Mutations in a minibinder against a bacterial CRM domain-containing protein

The starting design was an 87-residue minibinder that rested its second and third helices against a bacterial CRM domain-containing protein.

Target sequence: MKPAQRAYLRRLAHPLPVTVMIGKNGLTEGILAKIEQELNAHELIKVRFLDHKDMKQSLTETIVSETGADLVAIIGHTAILFRQHADPTQRKIQV

Starting design: SIEEAAARELGKLFKAADRLVNRYEAGEITAKQLYRKLDREIRKFFRKMNKILGGGPKELRRATYRVVFLILLYVFERADAHAEAQQ

The predicted pose of the binder on its target:
């Protein structure tokens, strides 16, 4: 992902709600499934660390690896993730 | 081989994670220290793997990082069980 694309996506993400929260149980199969669902539905999502903030870097990298998403940014305790639809005709966000 | 190198590093990561959770269960470190130290170990592992697996097979990379996820589940489950036993 190019710096300009990342900057654009970060701006686009600013008004978006957080739709996934990582709580005391950490990164579970259920949370990973929810992230996958949200990426499929919205392409650009926010994941907030309500717990395990000391692990946000490692957990985010694991999420990126498991989902094939791009990391746009980590701002405070929120990770901004992006994954375009593989089918160009289904894409909601152009980069 | 690249596969043997990845397995060796996964083994090192699991041993490090297992030792950290053992220390947590023994009361030697706090939960905060456990996760901070685990984060450090996993980030070190990712740096090594990015060099080793760089342009290598996507399937090997995916399988390797899947094991990292399983190690995380192992630690979260043990830490949660310990915390419940303390209440």
């Amino acid at each position: 992902m190019k710096p300009a694309q990342r900057a654009y996506l970060r701006r686009l993400a600013h008004p978006l709600p957080v739709t996934v929260m990582i709580g005391k149980n950490g990164l579970t199969e259920g949370i990973l499934a929810k992230i996958e669902q949200e990426l499929n539905a919205h392409e650009l999502i926010k994941v907030r660390f309500l717990d395990h903030k000391d692990m946000k870097q490692s957990l985010t990298e694991t999420i990126v690896s498991e989902t094939g998403a791009d990391l746009v940014a980590i701002i405070g305790h929120t990770a901004i993730l992006f994954r375009q639809h593989a089918d160009p005709t289904q894409r909601k966000i152009q980069v | 081989s690249i596969e043997e190198a990845a397995a060796r590093e996964l083994g090192k990561l699991f041993k490090a994670a297992d030792r950290l959770v053992n220390r947590y269960e023994a009361g030697e470190i706090t939960a905060k220290q456990l996760y901070r130290k685990l984060d450090r170990e996993i980030r070190k592992f990712f740096r090594k793997m990015n060099k080793i697996l760089g342009g290598g097979p996507k399937e090997l990379r995916r399988a390797t990082y899947r094991v990292v996820f399983l190690i995380l589940l192992y630690v979260f489950e043990r830490a949660d069980a310990h915390a419940e036993a303390q209440q």

Binder helix 2 ran along the target from His52 to Glu61. Helix 3 lay across the target loop around Leu27 and the helical surface bearing Leu59, Thr62 and Ser65. All structures and outcomes here were computed, and none was tested experimentally.

1. Y35N+F46N replaced two helix 2 aromatics: Tyr35, which lay against target His52 and Met55, and Phe46, which touched target Glu61. Predicted binding after these mutations was much weaker. Asn35 kept only Met55, and Asn46 scarcely reached Glu61. Lost ring packing was the likely cause, though this variant could not apportion it.

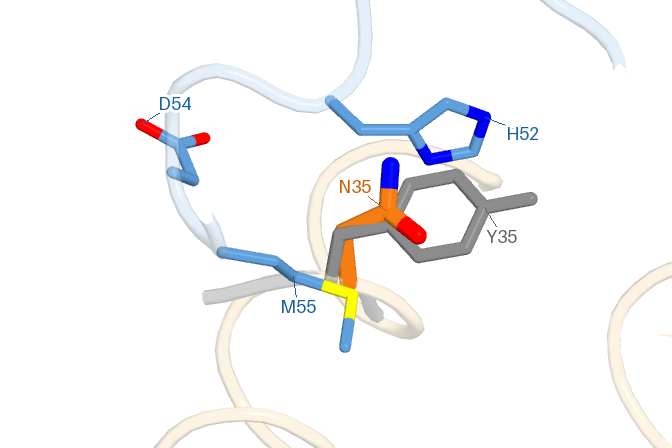
Y35N beside target His52, Asp54 and Met55, with the old side chain gray, the new one orange and target residues blue. The close-ups each come from a single predicted structure, whose polar contacts are dashed; a bond that most other predictions lack is treated as absent in the text.

2. Y35N alone removed the ring that met target His52 and Met55. Modelled binding with Y35N worsened sharply. Asn35 hydrogen-bonded to His52 and still touched Met55, suggesting that a small polar contact could not replace a broad aromatic face.

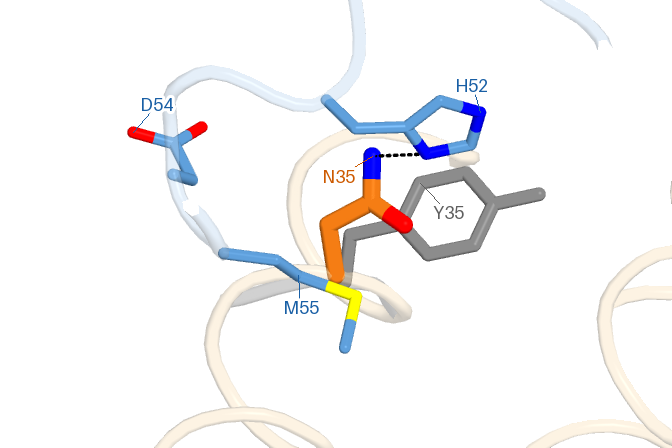
Y35N beside target His52, Asp54 and Met55.

3. F76D replaced the helix 3 phenylalanine that covered target Gly26, Leu27, His52, Met55 and Leu59. Against the current lead, the variant was predicted to bind far more weakly. It could not be placed reliably, probably because a carboxylate is costly to bury on a largely nonpolar patch.

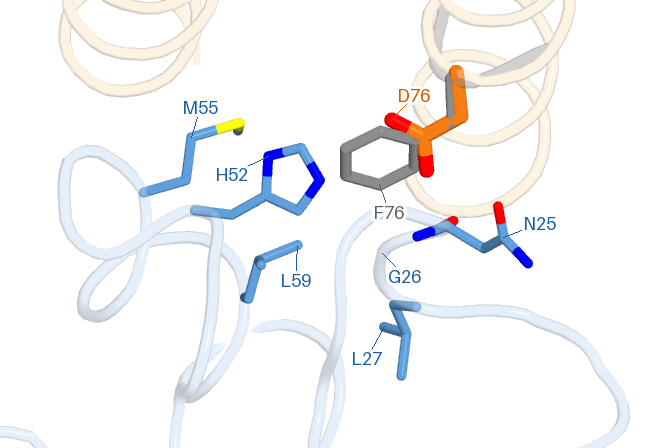
F76D, superposed on the earlier design's pose, near target Leu27, His52, Met55 and Leu59.

4. Y35L exchanged the tyrosine on target His52 and Met55 for an aliphatic side chain. The expected result was much worse binding. No dependable pose emerged, so hydrophobicity alone seemed insufficient at this position.

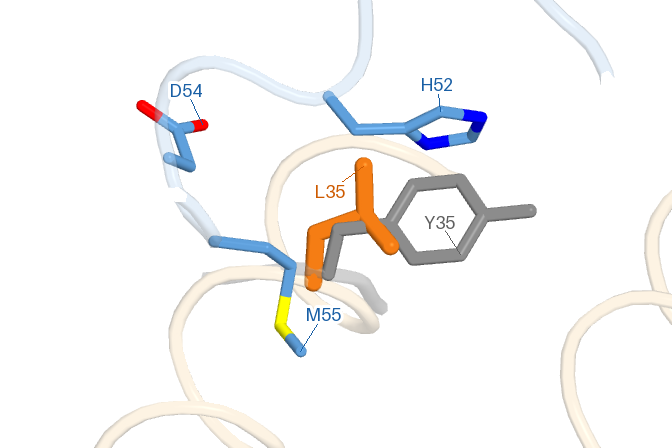
Y35L beside target His52, Asp54 and Met55.

5. D39I+F69Y altered both helices. Binder Asp39 had touched target Asp54 and Met55 and hydrogen-bonded to Ser58, while binder Phe69 had contacted target Leu27, Thr28, Glu29, Leu32 and Thr62. Computed binding after the pair was far weaker, and the pose was uncertain. Losing the hydrogen bonds or burying a new hydroxyl could have been responsible.

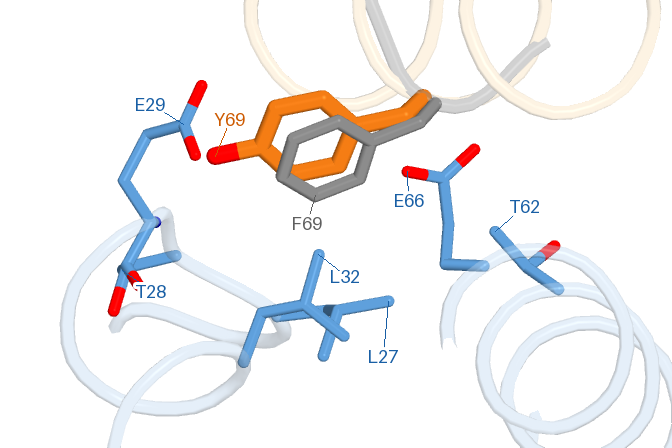
F69Y, superposed on the earlier design's pose, near target Leu27, Glu29, Leu32 and Thr62.

6. I42A shortened a helix 2 side chain resting on target Ser58. Predicted binding with I42A roughly held, and the mutation was not kept. Ala42 only grazed Ser58, but binder Phe46 gained target Thr62, which may have compensated.

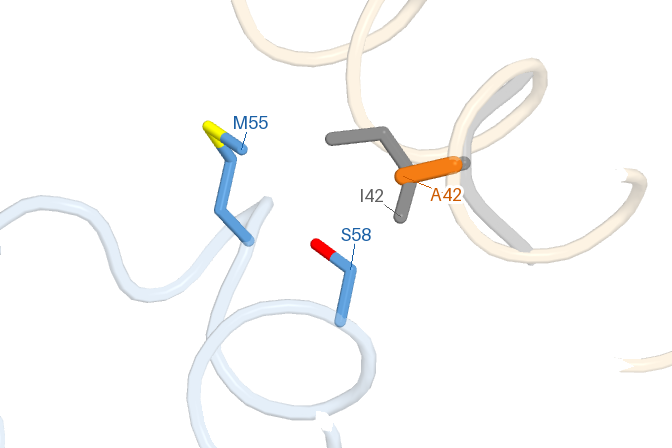
I42A beside target Met55 and Ser58.

7. Y35V+L38A shrank two helix 2 residues that contacted target Met55, with Tyr35 also meeting target His52. Relative to the current lead, the variant was modelled as a far weaker binder. It had no trustworthy pose, plausibly because the smaller side chains left Met55 uncovered. The share due to L38A was unknown.

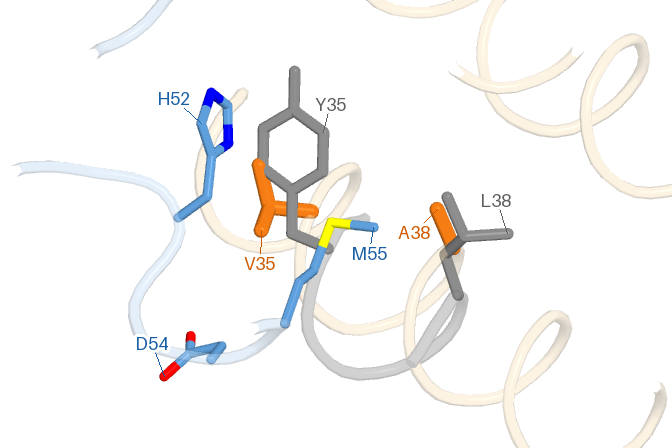
Y35V+L38A beside target His52, Asp54 and Met55.

8. I42L moved the branch point of the side chain on target Ser58. In short, better binding was expected, and the variant became the current lead. Leu42 stayed on Ser58, binder Phe46 joined it, and binder Arg66 settled against target Glu66. Binder Asp39 gave up target Asp54 and its backbone-mediated bonds to Ser58. Since alanine had been tolerated, the gain probably reflected how leucine's shape accommodated its neighbours.

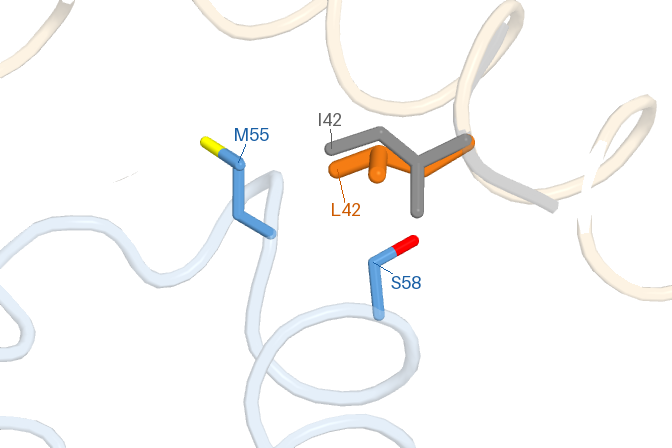
I42L beside target Met55 and Ser58.

9. R61Y removed the salt bridge between binder Arg61, on helix 3, and target Glu61. Predicted binding after R61Y was weaker. Tyr61 leaned on target Ser65 and hydrogen-bonded to it, which apparently did not repay the lost charge pair.

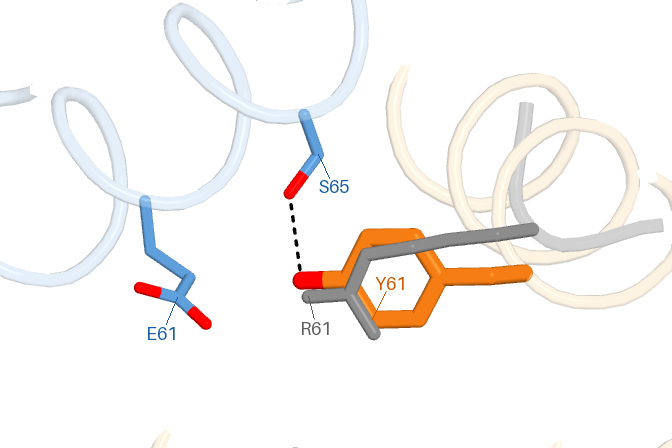
R61Y beside target Glu61 and Ser65.

10. L73I changed a helix 3 leucine that only brushed target Leu27 and Thr28. Modelled binding with L73I improved, and it joined I42L in the current lead. Ile73 sat against target Thr28 and Glu29, both of which binder Phe69 relinquished, and binder Arg62 gained a hydrogen bond to the backbone of target Thr67. Branching nearer the backbone may have suited this surface better.

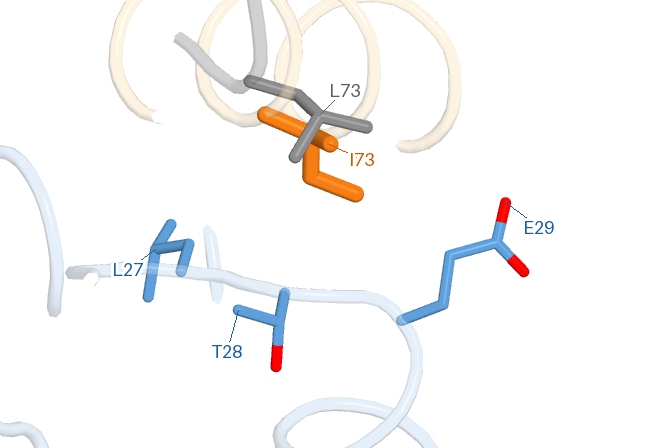
L73I beside target Leu27, Thr28 and Glu29.

11. F46K+F76V removed two binder rings. Phe46 had rested on target Ser58 and Glu61, and Phe76 on target Asn25, Gly26, Leu27, His52 and Leu59. Compared with the current lead, the variant was predicted to bind much more weakly, and its placement was unreliable. Valine was probably too small to span the Phe76 site, although the lysine may also have contributed.

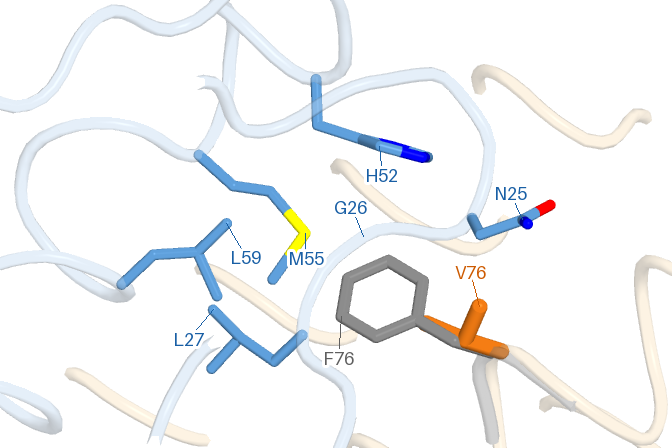
F76V, superposed on the earlier design's pose, near target Gly26, Leu27, His52 and Leu59.

12. Y65K replaced a helix 3 tyrosine lying over target Ser65 and Glu66. The prediction was much worse binding. Lys65 kept only Ser65, binder Arg62 lost its bond to target Thr67, and binder Val68 left target Thr62. The flat ring seemed to support this region in a way that flexible lysine could not, despite the nearby glutamates.

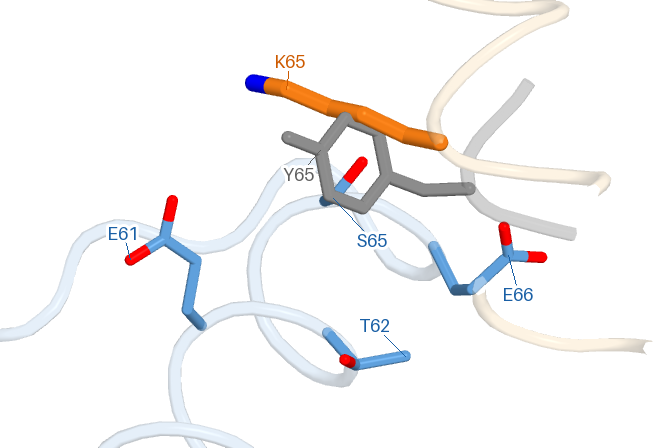
Y65K beside target Glu61, Thr62, Ser65 and Glu66.

13. I73Y enlarged the residue seated on target Thr28 and Glu29. Computed binding after I73Y was far weaker. Tyr73 retained only Thr28, and amid other rearrangements binder Phe69 lost target Thr62 and binder Leu72 lost target Leu27. The ring was probably too bulky for a site that suited isoleucine.

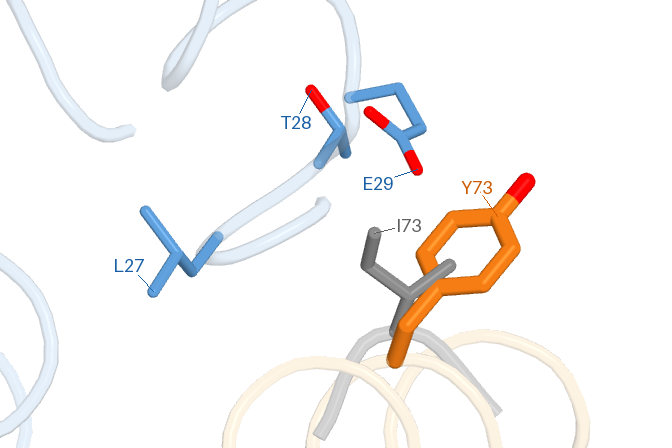
I73Y beside target Leu27, Thr28 and Glu29.

14. F69A+D80E changed two helix 3 residues: Phe69, then touching target Leu27, Leu32 and Thr62, and Asp80, touching target Asn25. Predicted binding with the pair improved, and both mutations entered the current lead. Ala69 made only marginal contacts, binder Ile73 gained Leu27, and the longer Glu80 reached target Lys24 as well as Asn25. Relief of crowding, an acid near that lysine, or both could have accounted for the gain.

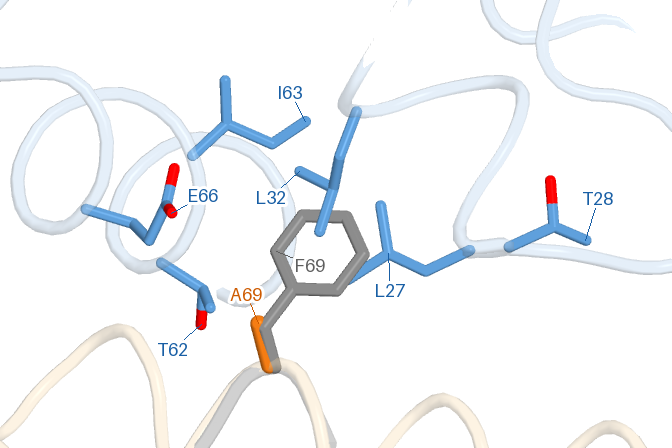
F69A near target Leu27, Leu32, Thr62 and Glu66.

15. R62K replaced a helix 3 arginine that hydrogen-bonded to the target backbone at Glu66 and Thr67, touched Gly68 and lay close to target Arg83. The variant and the current lead were predicted to bind about equally, so arginine stayed. Lys62 hardly engaged the target, and reduced repulsion from Arg83 may have offset the lost bonds.

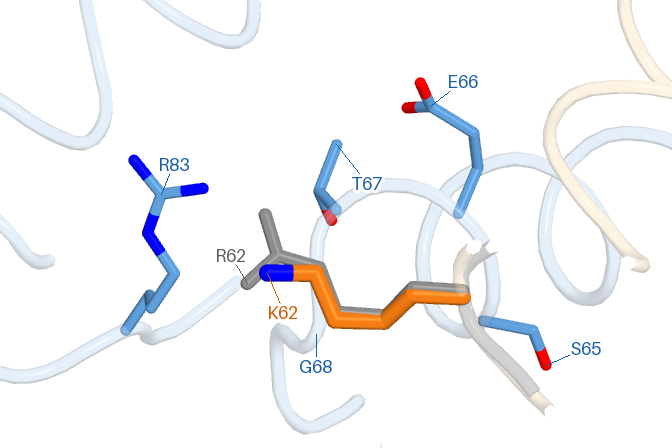
R62K near target Glu66, Thr67, Gly68 and Arg83.

16. D39I+V68L changed binder Asp39, which touched target Met55 and hydrogen-bonded to Ser58, and binder Val68, which met target Thr62 from helix 3. In brief, far worse binding was expected, and no reliable pose was obtained. Both variants containing D39I fared poorly, which hinted that the Ser58 bond mattered, but neither isolated that mutation.

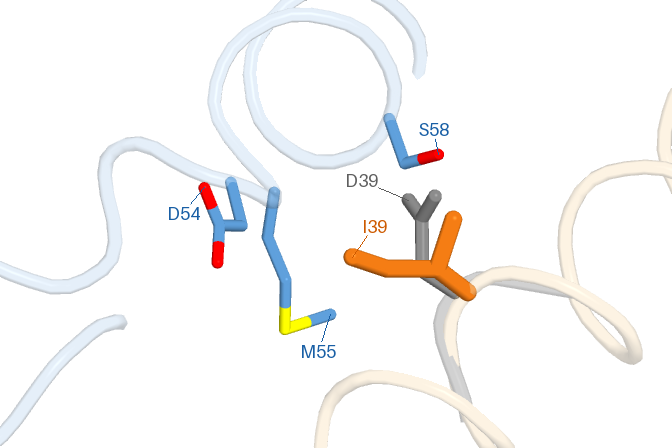
D39I, superposed on the earlier design's pose, near target Asp54, Met55 and Ser58.

The best design overall was variant 14, which carried I42L+F69A+L73I+D80E. Its interface was modelled with confidence, and it was predicted to bind far better than the starting design.

Final design: SIEEAAARELGKLFKAADRLVNRYEAGEITAKQLYRKLDRELRKFFRKMNKILGGGPKELRRATYRVVALILIYVFERAEAHAEAQQ

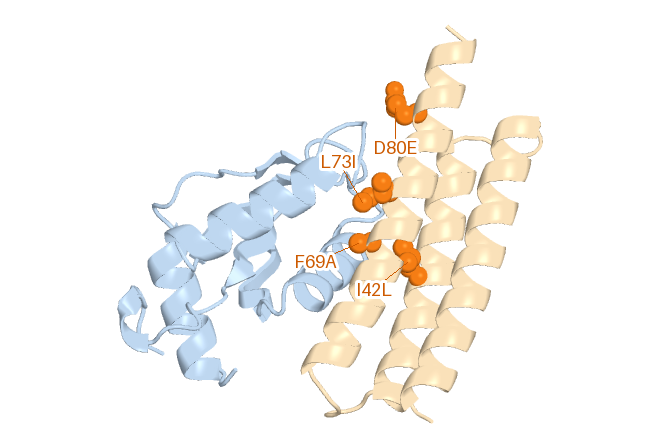
The final complex, with the target pale blue, the binder pale orange and side chains that differ from the start as orange spheres.

Against this target, the predictions favored aromatic rings at three binder positions: Tyr35 on target His52 and Met55, Tyr65 on target Ser65 and Glu66, and Phe76 across target Leu27, His52 and Leu59. Among aliphatic residues, shape mattered, with binder Leu42 preferred on target Ser58 and binder Ile73 on the target stretch from Leu27 to Glu29. Binder Arg61 supplied a favored positive charge opposite target Glu61, whereas position 62 accepted either arginine or lysine.

On the less certain evidence of paired mutations, the predictions also favored a small binder residue at 69 together with glutamate at 80, and the retention of Phe46 and of the hydrogen bond from Asp39 to target Ser58. The choices they disfavored were asparagine or an aliphatic residue at binder position 35, an acid at 76, lysine at 65, and tyrosine at 61 or 73.